The target is a bacterial 2Fe-2S iron-sulfur cluster binding domain-containing protein.

Target sequence: MADDTIQLEVDLDGAHHTLACGRNEPLLTAMLRLGLKAPHSCRMGECGTCMCTLLEGKVHLRNNEVLDPDDLAQGWILACQAIADTPTVKVKFPD

Starting antibody Fv, numbered sequentially along each chain: VH: EVQLVESGGGVVQPGGSLRLSCVASGFTVSDYSFNWVRQAPGKGLEWVAFVNRIINKKYYAESVRGRFTISRDDSKNTVFLQMDSLRPEDTAIYYCAKDPGYRKGSSAPHYFDHWGQGTLVTVSS VL: QSALTQPASVSGSPGQSITISCTGTSSDVRHRYHVSWYRQHPGEAPKAIIFDASKRPSGISNRFSGSKFGNTASLTISGLQAEDEADYYCAALVKRRRTLFGGGTKVTVL

Predicted complex (target, then binder):
């Protein structure tokens, strides 16, 4: 792994994608930069449109005004606010 | 042809229950998120409840939390508001409103883009 | 404080421009992406006229414009007409995925 990137795997609309994501780059920002049509709206942690499940790895959220502790325990994250804490992160958007 | 039609309003005593329905036509309920918004006679708008498209996550105003339940039945193309332990201050016209921001596979704004005509709930003895 | 602050009423003559303010605390409006405005004629359901602070839904006249600066969102109606006489509400998406409405502004066309 490059010292400034992590490996981001994304399941979106039945397709699997592998991306390079910056170590301090929100996961959604990497997805949009590479042309994925990931769901989003506010990009500020306020609306929940970018909700996805964390399947592998760990992240922290810069801001979260939508997910409660039970949602987090079930693996929900906000792609627009999530920063990877591990060298590989895998997420899945709902169908 | 896009329509939201609320029903189930009426007169009920304090402590009673009502179930409001919001039947959608011209679009598919499972593609969107929904709100209930109420307006007491002569007063402004008050947001009541929201259900998201993704996992049916539900959010409520504090004034109704624990007493009201928003839900939907995609097979009937219908959104519901179950109202329990009704109080006189719940008297209002109740509107169902669509949120375009959750359409699958796209990014869209969050606002109330279509509203029903409302159904009146009166809580009095 | 739980409501966005709007003036109770604003009036203008036909052809004039009027502006309705919508002010919250710094946590209510300043960083909020989803600010919207609704018009309600007497006896009718509200209708969206502005979303995302400044954008118009399809079919809404360009006489309606919106802006946001700091803690204040503004709705401007130019070329005021008789049918603009109505109640106007701002709304913002706030913490815990809730919507907060302003108290409403009655617009009177003199």

All structures and binding outcomes here come from predictions, not measurements.

## Mutant 1

The heavy chain takes R to K at position 53 and K to H at 57. R53 grazes target D95, while K57 forms salt bridges with target D68 and D71. Following these mutations, the predicted complex is less stable. Its pose is uncertain, but mostly neutral histidine is probably a poor substitute for lysine beside those acids.

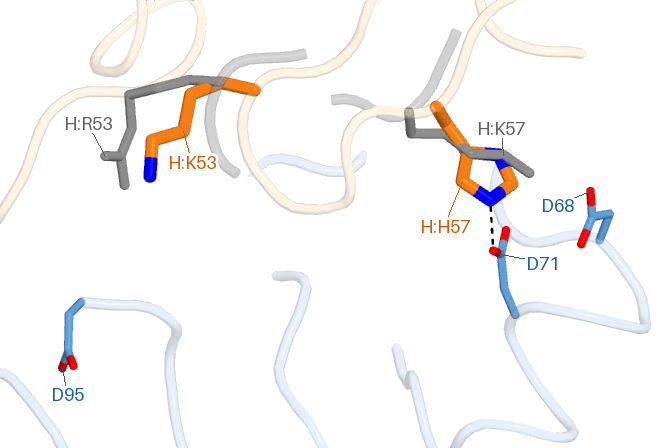
Heavy-chain K57H and R53K near target D68, D71 and D95, with old side chains gray, new ones orange and target residues blue. In every panel, a dashed line is a polar contact in that particular model; some don't hold up in repeat predictions, and the text doesn't count them.

## Mutant 2

Next come R to H at heavy-chain position 53, near target D95, and R to K at light-chain 97, where arginine hydrogen-bonds to the target's C47 backbone and rests against C47 and V66. It would seem that this leaves predicted affinity far lower. No reliable pose emerges to explain why.

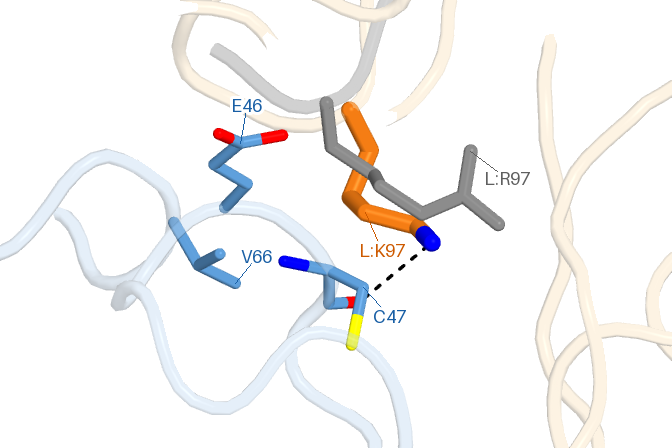
Light-chain R97K with target E46, C47 and V66.

## Mutant 3

The heavy chain is changed by K to R at position 104 and S to G at 106, whose original residues only brush target D13 and P39, respectively. What follows for predicted binding is enhancement, making this the new baseline. R104 finds no lasting partner, but G106 forms backbone hydrogen bonds with target K37 and H40. Glycine's flexibility may let the loop settle closer, although the mutations are not tested separately.

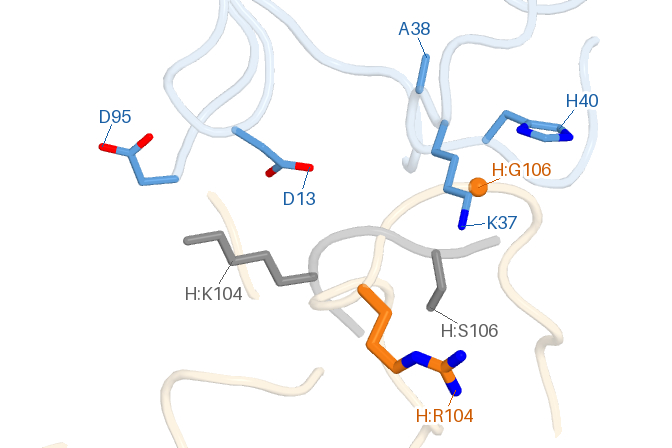
Heavy-chain S106G and K104R with target D13, K37, A38, H40 and D95.

## Mutant 4

This mutant pairs I to V at heavy-chain position 54 with R to Y at light-chain 97. I54 lies against target M51, W76 and P94, while R97 now hydrogen-bonds to the target's E46 backbone and touches C47. The modelled complex is less stable. V54 keeps the same neighbors, and Y97 bonds to the C47 backbone instead. A smaller hydrophobic side chain or the lost charge could be responsible.

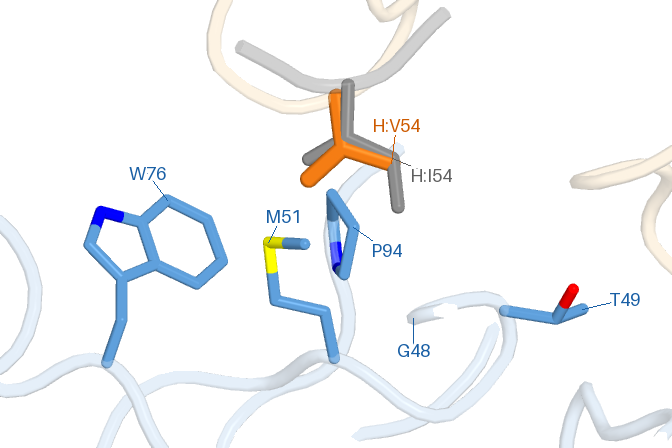
Heavy-chain I54V with target G48, T49, M51, W76 and P94.

## Mutant 5

The heavy chain takes I to F at position 54, on the same hydrophobic patch, and H to A at 110, where histidine hydrogen-bonds to target T49. Expected affinity comes out lower. F54 loses target M51, and A110 has no steady partner. The ring may fit poorly, and alanine cannot supply a side-chain hydrogen bond.

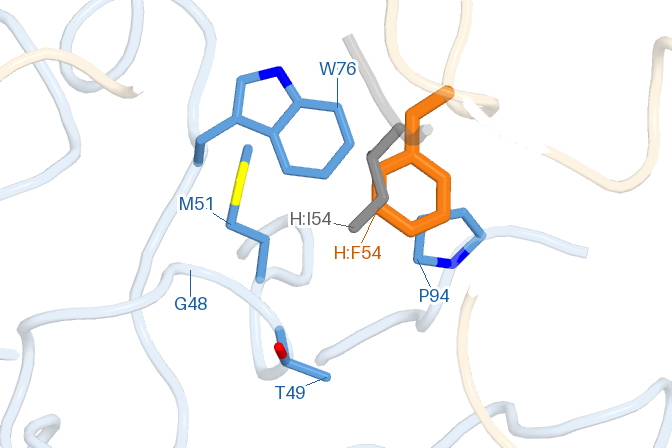
Heavy-chain I54F with target G48, T49, M51, W76 and P94.

## Mutant 6

I to F at heavy-chain position 54 now accompanies R to K at light-chain 97, beside target E46 and C47. The result for predicted binding is impairment. F54 loses target W76 this time, and K97 shifts its hydrogen bond to the target's C47 backbone. Since lysine keeps the charge, shape may matter at both sites.

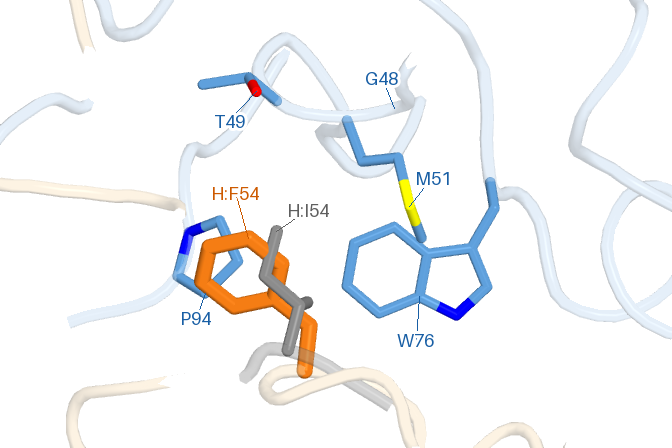
Heavy-chain I54F beside target M51, W76 and P94, with G48 and T49.

## Mutant 7

Here I to F at heavy-chain position 54 joins Y to L at light-chain 33, where tyrosine hydrogen-bonds to the target's S41 backbone. Following these mutations, the computed complex is less stable. L33 loses that bond, and F54 retains only target P94. Phenylalanine never covers the whole patch, suggesting that isoleucine's branched shape fits better.

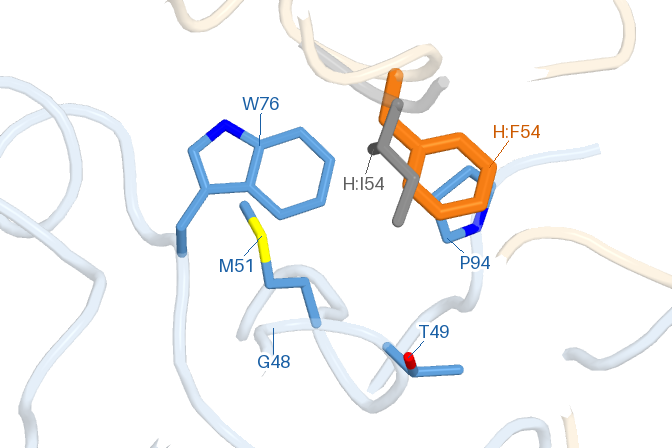
Heavy-chain I54F near target G48, T49, M51, W76 and P94.

## Mutant 8

The heavy chain takes I to R at position 55 and A to V at 108. I55 rests on target M51 and W76, while A108 hydrogen-bonds through its backbone to target H40 and S41. These mutations appear to leave predicted affinity higher, and both enter the baseline.

R55 keeps the hydrophobic contacts, adds salt bridges to target D70 and D71, and hydrogen-bonds to Q74. Its greasy stem and charged tip seem well suited to this boundary between hydrophobic and acidic surfaces. V108 loses the S41 bond but nestles against target P39 and T49, so it may contribute too.

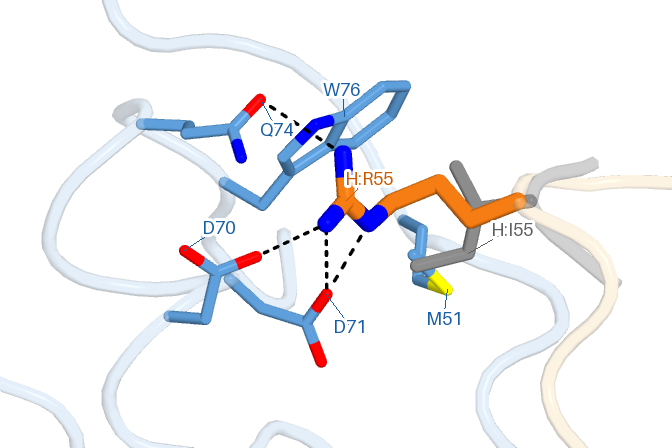
Heavy-chain I55R with target M51, D70, D71, Q74 and W76.

## Mutant 9

The light chain is changed by R to W at both positions 96 and 97. The backbone of R96 bonds to target E65, and R97 meets E46 and C47. What follows is a large impairment of predicted binding. W96 lies against target C47 and V66, W97 has no steady contact, and heavy-chain R55 and Y59 lose hydrogen bonds. Bulky, uncharged rings probably unsettle the fit near these acids.

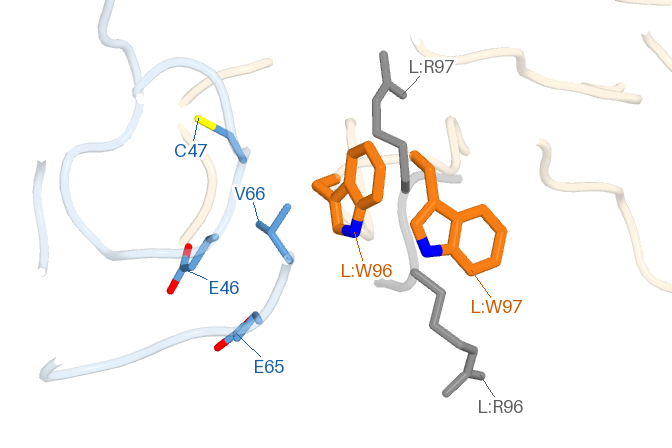
Light-chain R96W and R97W with target E46, C47, E65 and V66, the old binder overlaid on the new pose.

## Mutant 10

This mutant combines G to K at heavy-chain position 105 with K to Y at light-chain 95. G105 skims target K37, A38 and P39, while K95 lies against target E46 and E65. The predicted complex is less stable. K105 touches target D13 and K37, and Y95 keeps only E65. Putting a positive charge beside K37 and removing one near the glutamates could both hurt.

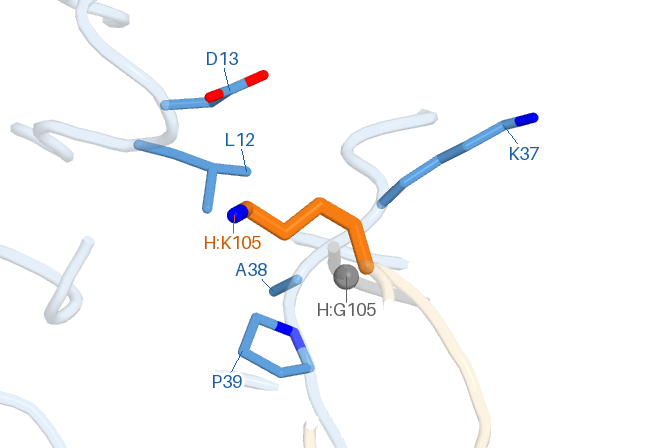
Heavy-chain G105K with target L12, D13, K37, A38 and P39.

## Mutant 11

The light chain takes L to F at position 93, which grazes target C47, and R to L at 96, whose backbone bonds to target E65. It would seem that modelled affinity is lower. F93 finds no steady partner, while L96 still bonds to E65 through its backbone. Losing a positive charge near this acidic stretch is one possible cause.

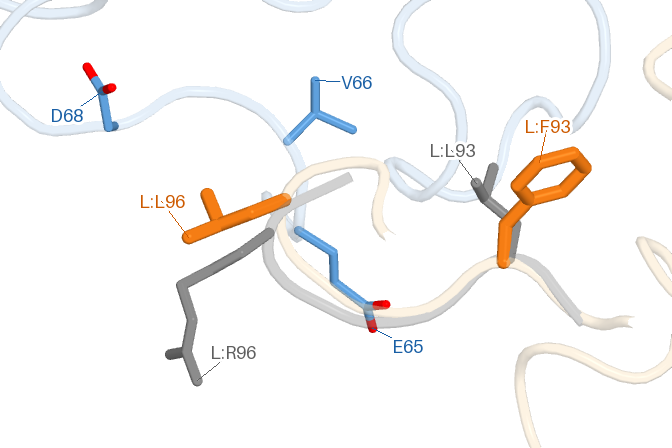
Light-chain R96L and L93F with target E65, V66 and D68, the old binder overlaid on the new pose.

## Mutant 12

The heavy chain is changed by I to T at position 54, on the hydrophobic patch, and R to N at 104, which in this baseline forms a salt bridge with target D13. Predicted binding suffers. T54 keeps only target P94, N104 merely brushes target K37, and heavy-chain R55 loses its hold on M51 and D71. Both reduced hydrophobic coverage and lost charge pairing are plausible reasons.

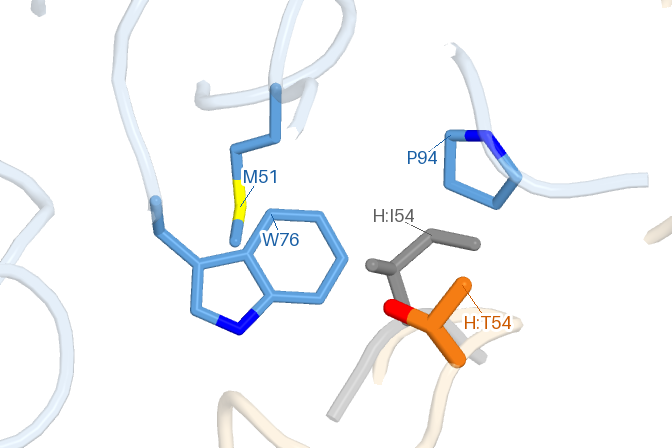
Heavy-chain I54T with target M51, W76 and P94.

## Mutant 13

G to D at heavy-chain position 105, near target K37, comes with R to L at light-chain 32, where arginine forms a salt bridge with target E46. Following these mutations, the computed complex is far less stable. D105 only grazes the target, L32 has no steady contact, and heavy-chain G106 and H110 lose hydrogen bonds to K37 and T49. The damage looks distributed and cannot be assigned to either mutation.

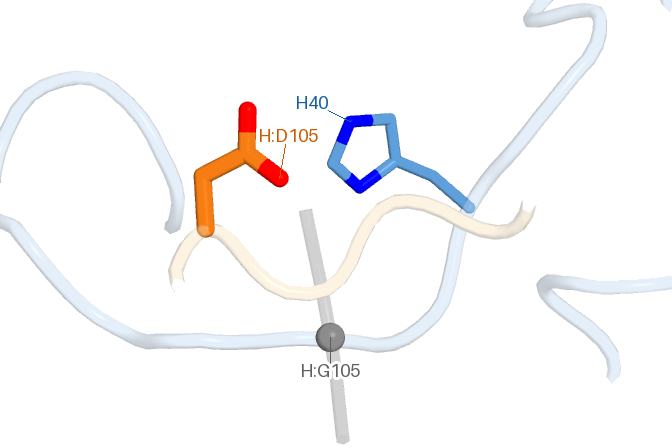
Heavy-chain G105D with target H40, the old binder overlaid on the new pose.

## Mutant 14

The heavy chain takes I to V at position 54, on the hydrophobic patch, and V to N at 108, which touches target P39 and T49 and bonds to the H40 backbone. Predicted affinity ends up lower. V54 again keeps its neighbors, while N108 regains the backbone bond to target S41 but loses P39. Reduced hydrophobic bulk at either site may explain the drop.

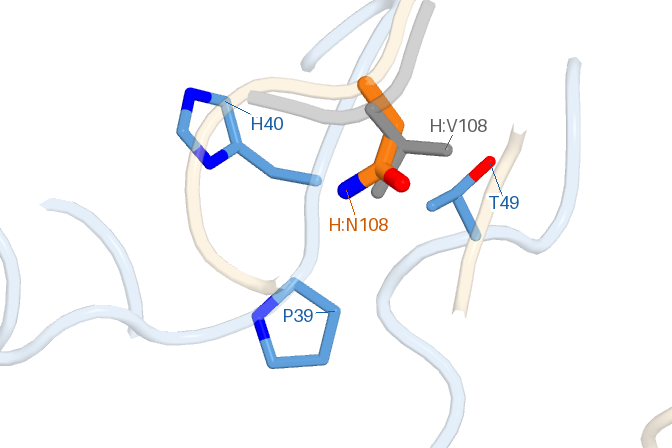
Heavy-chain V108N with target P39, H40 and T49.

## Mutant 15

The heavy chain is changed by G to D at position 105, near target K37, and S to H at 107, which rests against target H40. What follows for predicted binding is enhancement, and this becomes the baseline. D105 now forms a salt bridge with K37, while H107 only brushes H40 and S41. Heavy-chain G106 loses its K37 bond, but heavy-chain R103 engages target D13, K37 and P39. Given mutant 13, aspartate's value seems to depend on its surroundings.

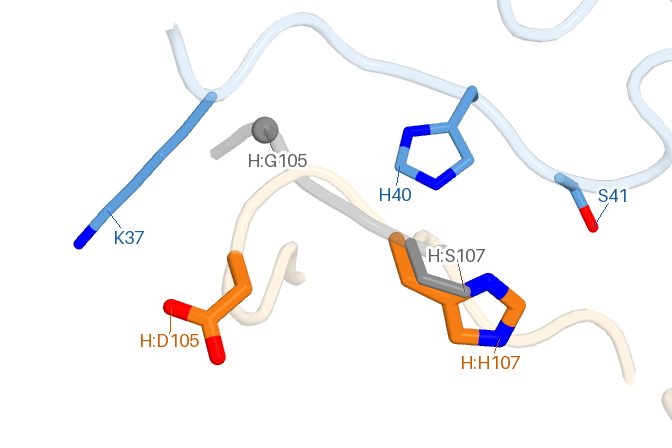
Heavy-chain G105D and S107H with target K37, H40 and S41, the old binder overlaid on the new pose.

## Mutant 16

The light chain takes R to G at position 32 and V to G at 94. R32 forms a salt bridge with target E46, which V94 just grazes. The predicted complex is about equally stable, and the baseline stays. G32 has no steady contact and G94 still skims E46. The salt bridge seems dispensable here, so its loss alone may not explain mutant 13.

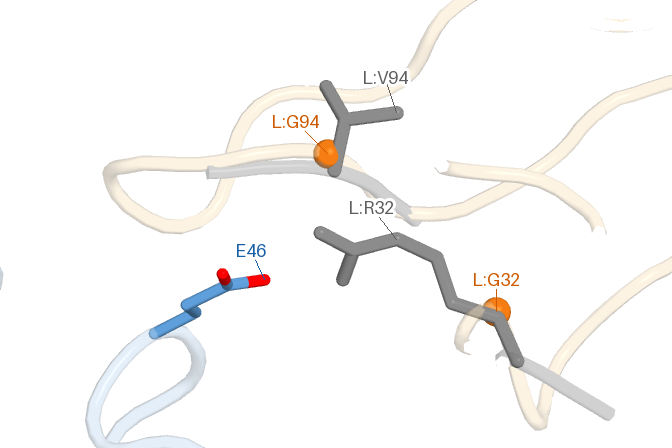
Light-chain R32G and V94G with target E46.

## What this target wants

The best design is mutant 15, with a confidently modelled interface and far better predicted binding than the start. It carries the heavy-chain mutations from mutants 3, 8 and 15.

Final sequence: VH: EVQLVESGGGVVQPGGSLRLSCVASGFTVSDYSFNWVRQAPGKGLEWVAFVNRIRNKKYYAESVRGRFTISRDDSKNTVFLQMDSLRPEDTAIYYCAKDPGYRRDGHVPHYFDHWGQGTLVTVSS VL: QSALTQPASVSGSPGQSITISCTGTSSDVRHRYHVSWYRQHPGEAPKAIIFDASKRPSGISNRFSGSKFGNTASLTISGLQAEDEADYYCAALVKRRRTLFGGGTKVTVL

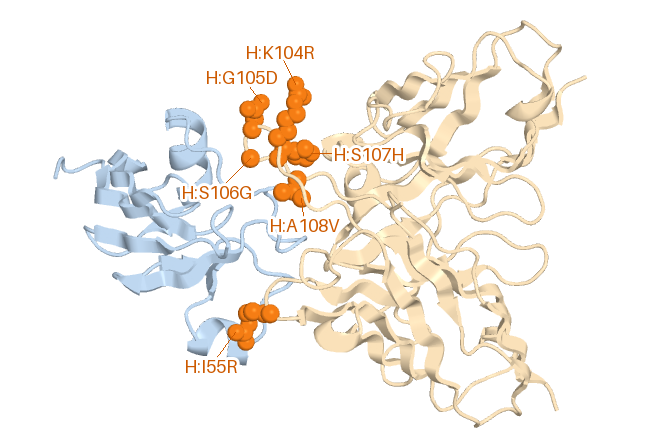
The final complex, with the target pale blue, the binder pale orange and side chains that differ from the start as orange spheres.

Because mutations come in pairs, preferences at single positions are inferences. On the heavy chain, the predictions favor isoleucine at 54 against target M51, W76 and P94, and long, positive side chains at 55 and 57 facing target D68, D70 and D71. They also favor a loop fitted to target K37 through S41: arginines at 103 and 104 near D13, aspartate at 105 together with histidine at 107, flexible glycine at 106 and hydrophobic valine at 108. Heavy-chain Y59 and H110 supply hydrogen bonds to target V66 and T49.

On the light chain, the predictions favor keeping K95, R96 and R97 near target E46, C47 and E65, while R32 looks more negotiable. They argue against aromatics at light-chain 95 to 97, against smaller, polar or aromatic replacements for heavy-chain I54, and against giving up the positive charge at heavy-chain 57.